Student: The target is the Sll1863 protein from Cyanophyceae.

Target sequence: MSNPTTMSAQEKEAYKEKVKAKIDQLNAHIDQMSAEAREKTADANINYQRTMKELQAQRDALMGKWQDLQQSGEAAWDELQAGLEKSWSELANTFEQIKKQF

Starting nanobody sequence: EVQLLESGGGEVQPGGSLRLSCAASGFTVGINVMSWYRQAPGKQREWVSTIFVFDTASYAESVKGRFTISRDNAKNTLYLQMSSLRAEDTAVYYCAKNTYGGDPTLPSSVDYWGQGTLVTVKP

Computed backbone of the complex, before any changes:
């Protein structure tokens, strides 16, 4: 049954707007990092490119969950929200790993 | 090792304000679901508020409009700004990290608890 943490329709729309803003920032950062990868030396570029492929795969999975959330009905919202937030957390951790290595 | 350390509790008059802080170590506050709970003497611990990964928030009806949950990701710290305090807000307040996919209104969704900080609103 519903519980006090269930978002209202208004709160769900505000949530989607915040997610969209973060996803737009993410995509811009990934595009910039991809361009920077072309400028690295061969050895650094190989490791950087491998990590970038992992990041892009995580971004693609996130985008799938984002699409599902935008199309979701009331009954699926909580599960889809949780999945999206977990996927974002995984991607954020990969970002931090890249910053530490490069 | 995960630690959650609350501070900012104390005595306050009705209508007053306090800000609670929760310093976290061992994980990143900004990418996790975080909550505040409270436990009044002789009562079960109850949910107060949750902040989600994308910075939206939910509140228990009893505190809506009076309390604001927030976080400072640079300091890895969760906050609860409390205003218009009432005697029924007297409780030990606990910071918590929730599991993904759990219902934060249920204490069973909590992965890690803080030690608690006492808020006393004088009659």

All structures and binding outcomes here are computer predictions, not measurements.

The first trial puts tyrosine in place of the binder's Phe54 and arginine in place of Asp55. How does it fare?

Tutor: It underperforms the starting design in silico. In the binder's CDR2 loop, Phe54 nestles among the target's helical residues Tyr15, Val19, Lys22, Leu84, Glu85 and Trp88, while Asp55 makes a backbone hydrogen bond to target Lys18. The variant has no reliable pose, and this trial cannot separate the two mutations. The start remains the working design.

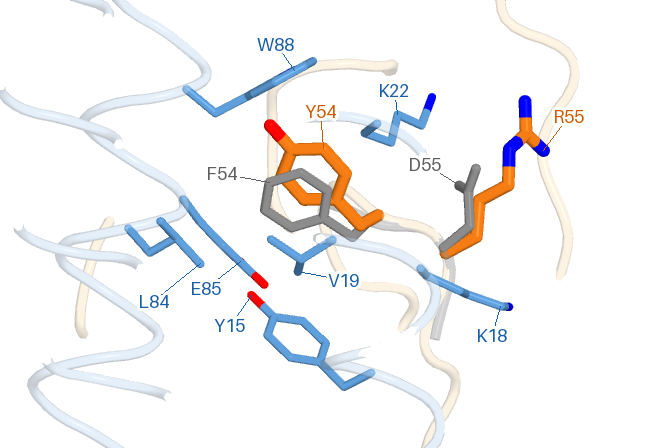
Tyrosine in place of Phe54 and arginine in place of Asp55, overlaid on the earlier pose near target Tyr15, Lys18 and Trp88, with old side chains gray, new ones orange and target residues blue. These views use one predicted model apiece and draw its polar contacts as dashes; only those that persist from model to model count as bonds in the text.

Student: What about proline in place of Phe52, with tryptophan in place of Asp55?

Tutor: This pair underperforms too. Phe52, also in CDR2, only grazes target Gln81 and Glu85, and the variant cannot be placed with confidence. Proline might distort the loop, or tryptophan might crowd the area around target Lys18.

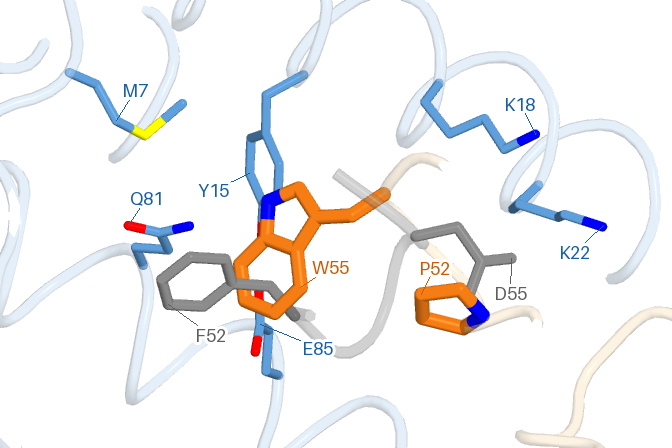
Proline in place of Phe52 and tryptophan in place of Asp55, with target Lys18, Gln81 and Glu85.

Student: And leucine in place of Asp55, with tyrosine in place of Thr105?

Tutor: The working design outperforms it. Thr105, in CDR3, rests against target Pro4, and Asp55 offers a negative charge near target Lys18. The new contacts are uncertain, so either the added bulk or the lost charge could be responsible.

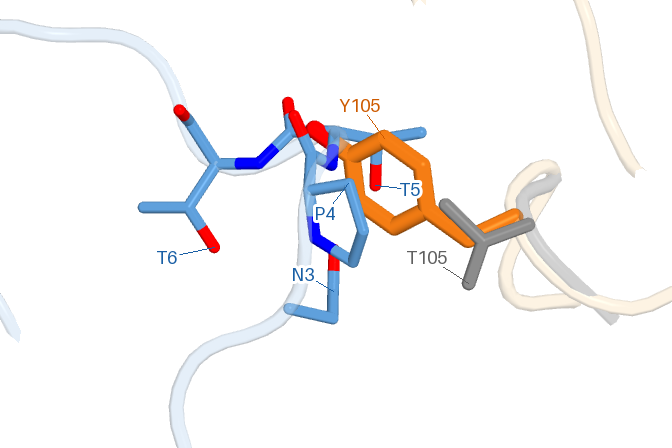
Tyrosine in place of Thr105, overlaid on the earlier pose beside target Asn3, Pro4 and Thr5.

Student: What does serine in place of Phe54 do?

Tutor: It underperforms in silico, and no dependable pose emerges. A small polar side chain probably cannot fill the space that the ring occupies between target Tyr15, Val19, Leu84 and Trp88.

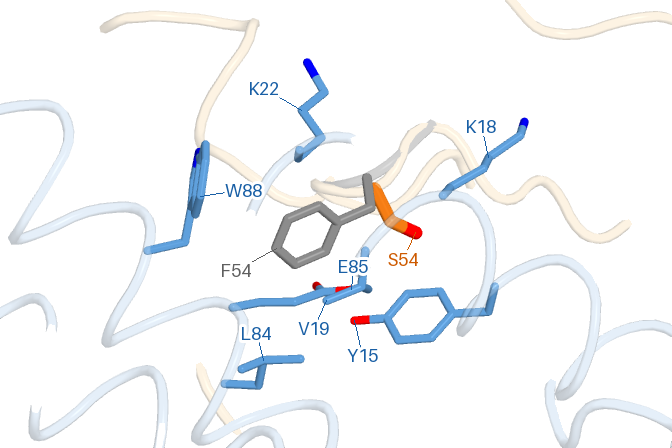
Serine in place of Phe54, overlaid on the earlier pose among target Tyr15, Val19 and Trp88.

Student: And lysine in place of Phe54?

Tutor: Lysine also underperforms. Its position is unresolved, but it would bring a flexible, positively charged chain into a largely nonpolar pocket bordered by the target's own Lys22, which seems a poor match.

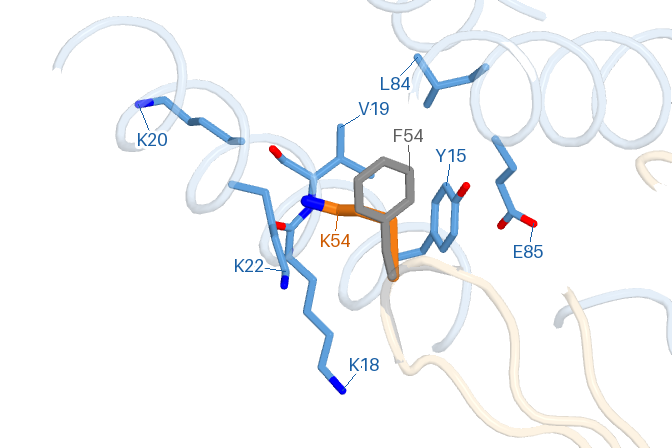
Lysine in place of Phe54, overlaid on the earlier pose among target Val19, Lys22 and Leu84.

Student: How does valine in place of Pro104 compare?

Tutor: It underperforms the working design. Pro104 in CDR3 lies against target Thr5, whereas valine yields no trustworthy arrangement. Both are nonpolar, so the loss may concern proline's restraint on the shape of the loop.

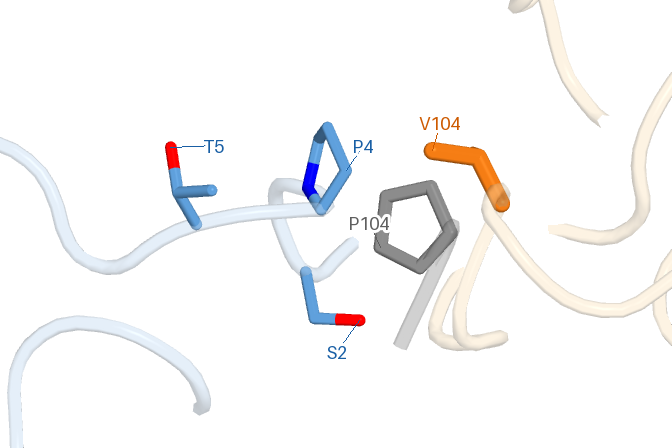
Valine in place of Pro104, with target Ser2, Pro4 and Thr5.

Student: What happens with alanine in place of Ile31?

Tutor: The variant underperforms in silico. Ile31, in CDR1, leans on target Ser89. Alanine shortens that side chain, but without a credible pose the contacts do not establish why it does worse.

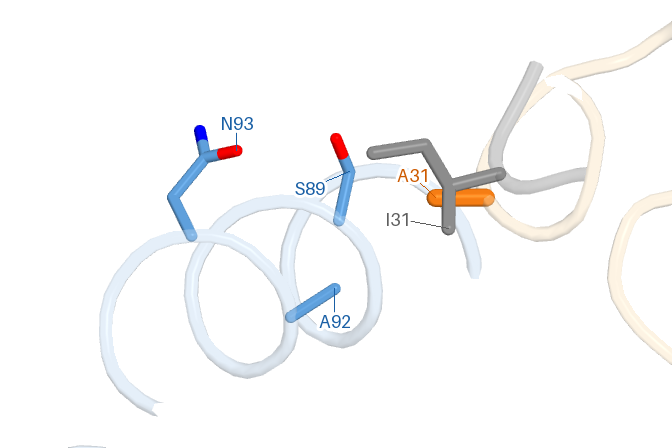
Alanine in place of Ile31, with target Ser89, Ala92 and Asn93.

Student: And isoleucine in place of Phe54?

Tutor: It underperforms, leaving the binder's placement in doubt. Isoleucine is hydrophobic, so that property alone appears insufficient. A branched chain probably cannot reproduce the flat ring's fit against target Tyr15 and Trp88.

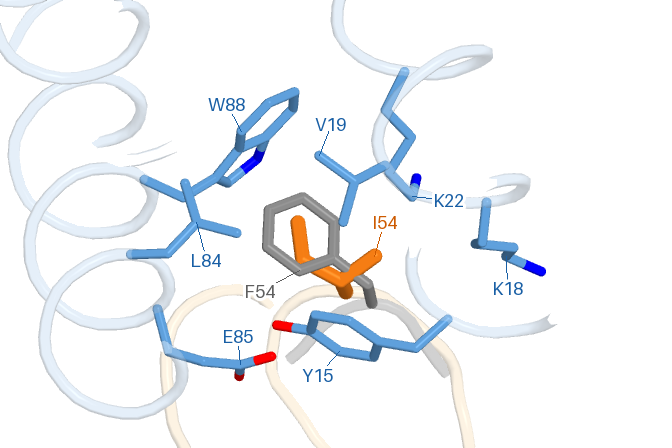
Isoleucine in place of Phe54, with target Tyr15, Leu84 and Trp88.

Student: What about tyrosine in place of Asp103 and aspartate in place of Thr105?

Tutor: Together they underperform. In the working design these CDR3 residues meet the start of the target chain, Asp103 hydrogen bonding to its Asn3 and Thr105 touching its Pro4. The mutations may disturb either contact, but the new geometry is too uncertain to tell.

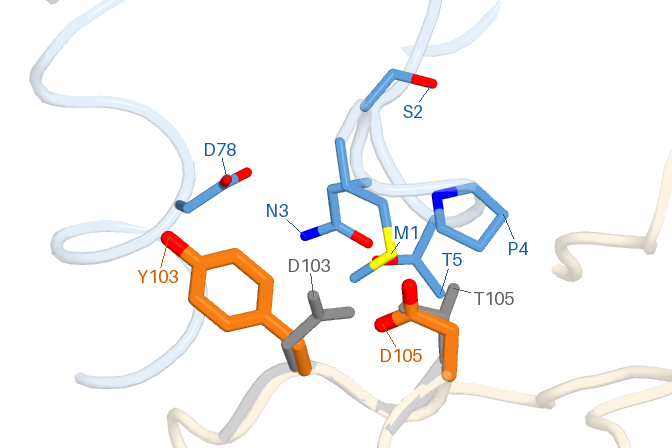
Tyrosine in place of Asp103 and aspartate in place of Thr105, with target Asn3, Pro4 and Thr5.

Student: How does leucine in place of Ala57 do?

Tutor: In silico, it underperforms. Ala57 in CDR2 has no lasting contact with the target, and the leucine variant has no clear pose, so contacts leave this result unexplained.

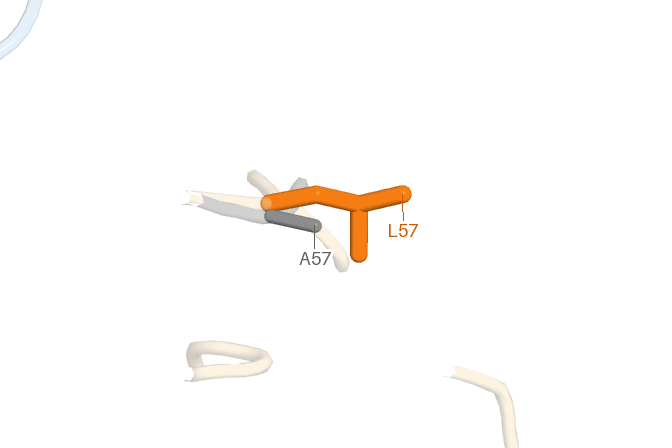
Leucine in place of Ala57, overlaid on the earlier pose, with no target residue close enough to draw.

Student: And glycine in place of Ile31?

Tutor: It comes out about level with the working design and is not carried forward. Isoleucine's packing against target Ser89 gives way to a backbone hydrogen bond with the same residue. Glycine's flexibility may allow a compensation that alanine cannot manage.

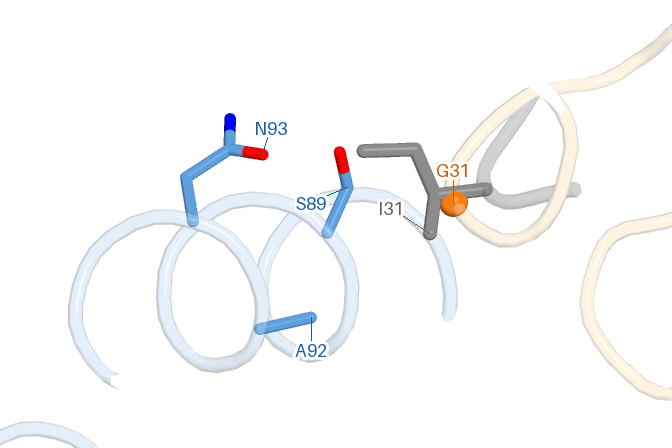
Glycine in place of Ile31, with target Ser89, Ala92 and Asn93.

Student: What does tryptophan in place of Asp55 do alone?

Tutor: It underperforms even without proline at binder position 52. Whether the backbone bond to target Lys18 survives is unclear, as the complex is poorly defined. A small acid plausibly suits the neighborhood of target Lys18 and Lys22 better than a bulky neutral ring.

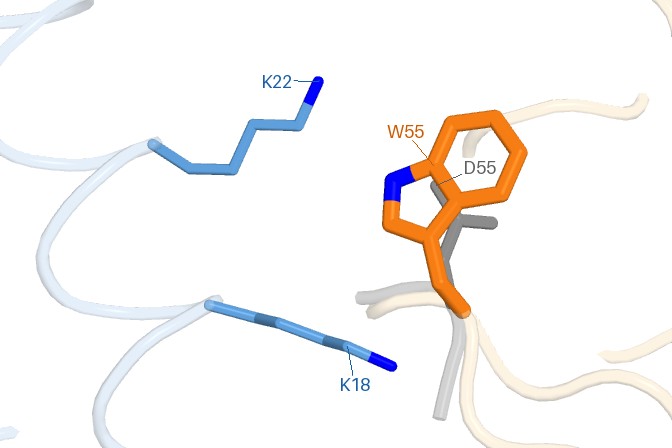
Tryptophan in place of Asp55, with target Lys18 and Lys22.

Student: And tyrosine in place of Phe54 by itself?

Tutor: That underperforms as well, with no convincing pose. Tyrosine adds only a hydroxyl, which suggests that the pocket around target Val19 and Leu84 lacks either room or a hydrogen bonding partner for it. The working design is still the starting sequence.

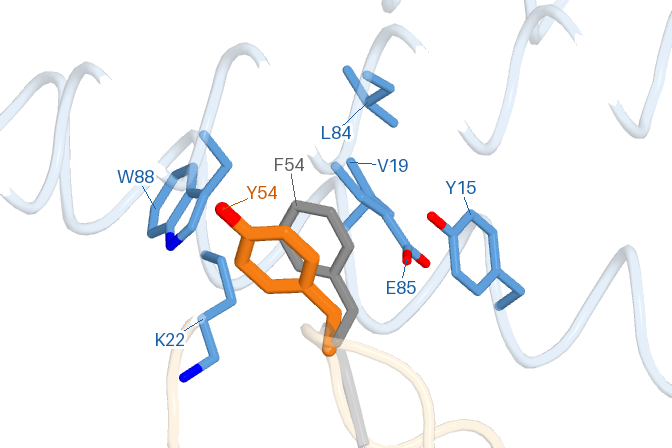
Tyrosine in place of Phe54, overlaid on the earlier pose among target Val19, Leu84 and Trp88.

Student: What happens with arginine in place of Val33?

Tutor: It outperforms the working design in silico and is carried forward. Valine at this CDR1 position scarcely reaches target Glu85. The longer, positively charged arginine forms a salt bridge with it and lies against target Ala82, while binder Ser58 picks up a contact with target Thr5. Pairing the charges is the likeliest source of the gain.

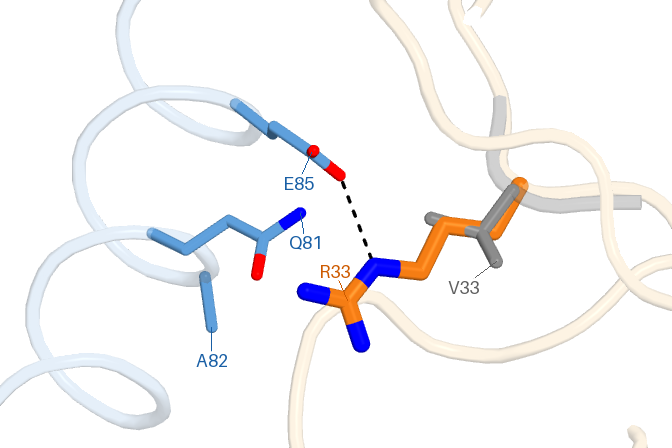
Arginine in place of Val33, with target Gln81, Ala82 and Glu85.

Student: And phenylalanine in place of Thr56?

Tutor: This outperforms the Arg33 design, so Phe56 joins the working design. Threonine in CDR2 touches target Tyr15 and Lys18, whereas the ring spreads across target Met7, Glu11, Ala14 and Tyr15, probably burying more nonpolar surface. Elsewhere, binder Asp55 gains a salt bridge with target Lys22, and binder Asp103 meets target Thr5. The contacts of Arg33 with target Ala82 and Ser58 with target Thr5 disappear.

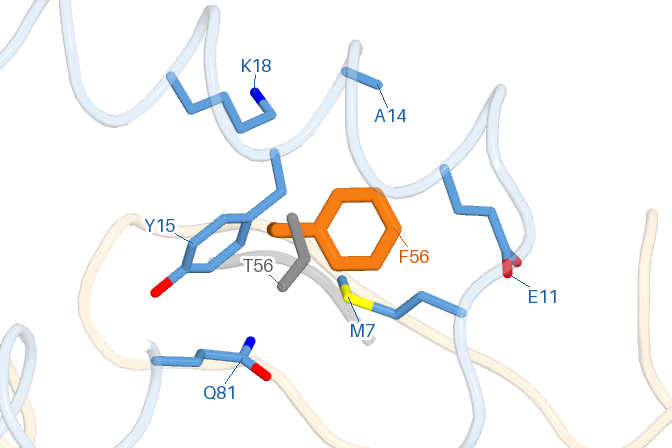
Phenylalanine in place of Thr56, with target Met7, Glu11, Ala14 and Tyr15.

Student: What about glutamine in place of Arg33 and valine in place of Phe56?

Tutor: That underperforms by a wide margin. Neutral glutamine loses the salt bridge and only brushes target Glu85. Valine touches target Met7, Tyr15 and Lys18 but misses Glu11 and Ala14. Binder Asp55 also loses its bridge to target Lys22, and Asp103 its contact with target Thr5. Binder Ile31 trades packing for a backbone hydrogen bond to target Ser89, and Val53 gains one to target Glu85, apparently too little to compensate.

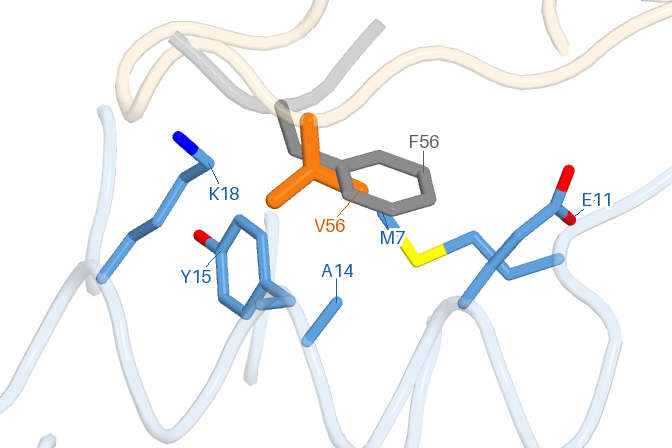
Valine in place of Phe56, with target Met7, Tyr15 and Lys18.

Student: And lysine in place of Val53, with alanine in place of Asp55?

Tutor: The working design far outperforms this variant, which has no reliable placement. Val53 in CDR2 sits against target Glu85 and Trp88, and Asp55 pairs with target Lys22. Putting a charge into a packed position and removing that pairing could both be costly.

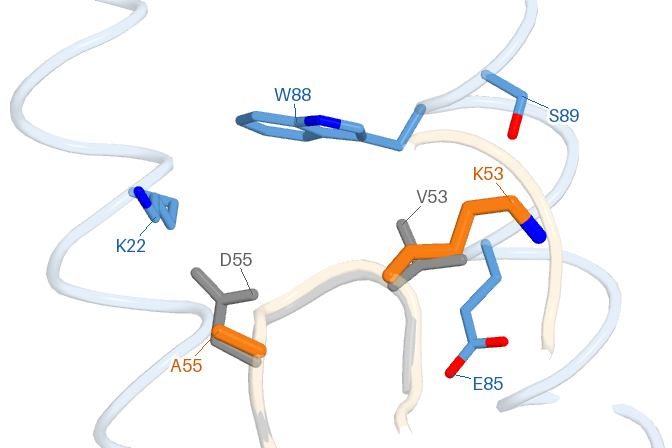
Lysine in place of Val53 and alanine in place of Asp55, with target Lys22, Glu85 and Trp88.

Student: How about tyrosine in place of both Arg33 and Phe56?

Tutor: It underperforms heavily in silico, so Arg33 and Phe56 stay. Tyr33 touches target Glu85 and hydrogen bonds to it, but offers no positive charge. Tyr56 keeps target Met7, Glu11 and Tyr15 and adds a hydrogen bond to Glu11, yet loses Ala14. Binder Asp103 also leaves target Thr5. The new hydrogen bonds seem a poor exchange for the salt bridge and packing, though neither mutation is tested alone.

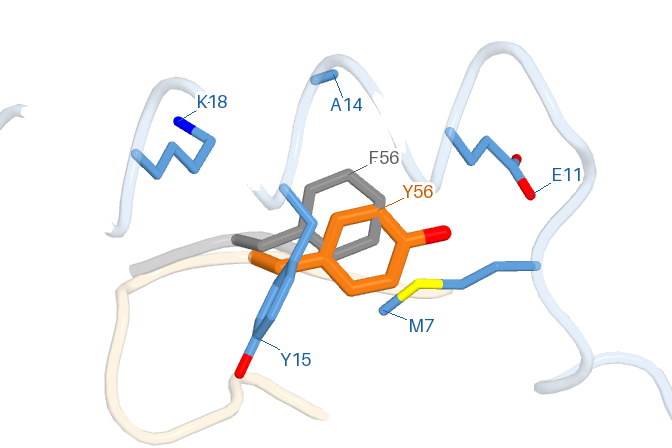
Tyrosine in place of Phe56, with target Met7, Glu11, Ala14 and Tyr15.

Student: What about proline in place of Ala57 and isoleucine in place of Ser58?

Tutor: The pair outperforms the working design, and both CDR2 mutations are kept. Neither old residue holds a steady target contact, nor does Pro57, and Ile58 only skims target Met7 and Glu11. Binder Asp103 and Thr105 lose their packing against target Thr5 and Pro4, respectively. The contacts do not explain the gain, although a stiffer loop is one possibility.

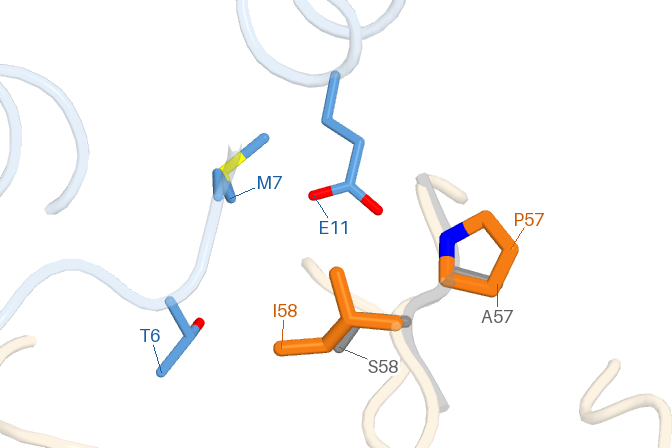
Proline in place of Ala57 and isoleucine in place of Ser58, with target Thr6, Met7 and Glu11.

Student: Which design ranks highest overall?

Tutor: The one carrying Arg33, Phe56, Pro57 and Ile58. It far outperforms the start in silico, and its interface is predicted with moderate confidence.

Its sequence: EVQLLESGGGEVQPGGSLRLSCAASGFTVGINRMSWYRQAPGKQREWVSTIFVFDFPIYAESVKGRFTISRDNAKNTLYLQMSSLRAEDTAVYYCAKNTYGGDPTLPSSVDYWGQGTLVTVKP

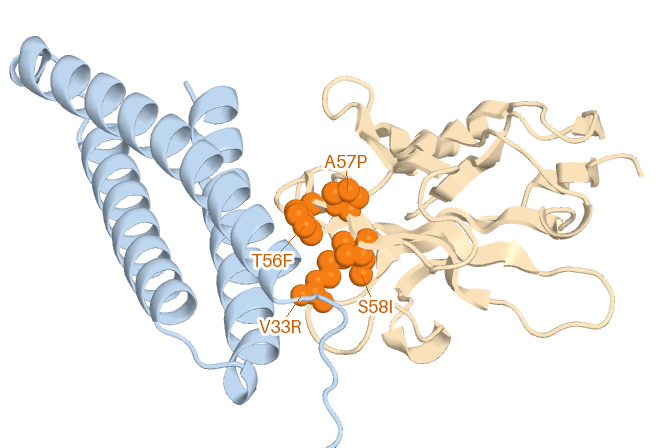
The whole final complex, with the target pale blue, the binder pale orange and the side chains that differ from the start as orange spheres.

Student: What does this target want from a binder?

Tutor: The predictions favor a nonpolar CDR2 core against the target's helices. Binder Phe54 fills the pocket around target Tyr15, Val19, Leu84 and Trp88, and Phe56 covers target Met7, Glu11, Ala14 and Tyr15. Beside them, Phe52 meets target Met7 and Glu85, and Val53 meets target Glu85 and Trp88.

Around that core, they favor complementary charges: binder Arg33 for target Glu85, and binder Asp55 for target Lys22. Binder Tyr100 lies along target Glu85 and Lys86 and hydrogen bonds to Ser89, which isoleucine or glycine at binder position 31 also contacts. Pro57 and Ile58 are favored as a pair.

In the binder, the predictions argue against alanine at 31, leucine at 57 and valine at 104, against combinations that give up the salt bridges, and against replacing Phe54, even with something as close as tyrosine.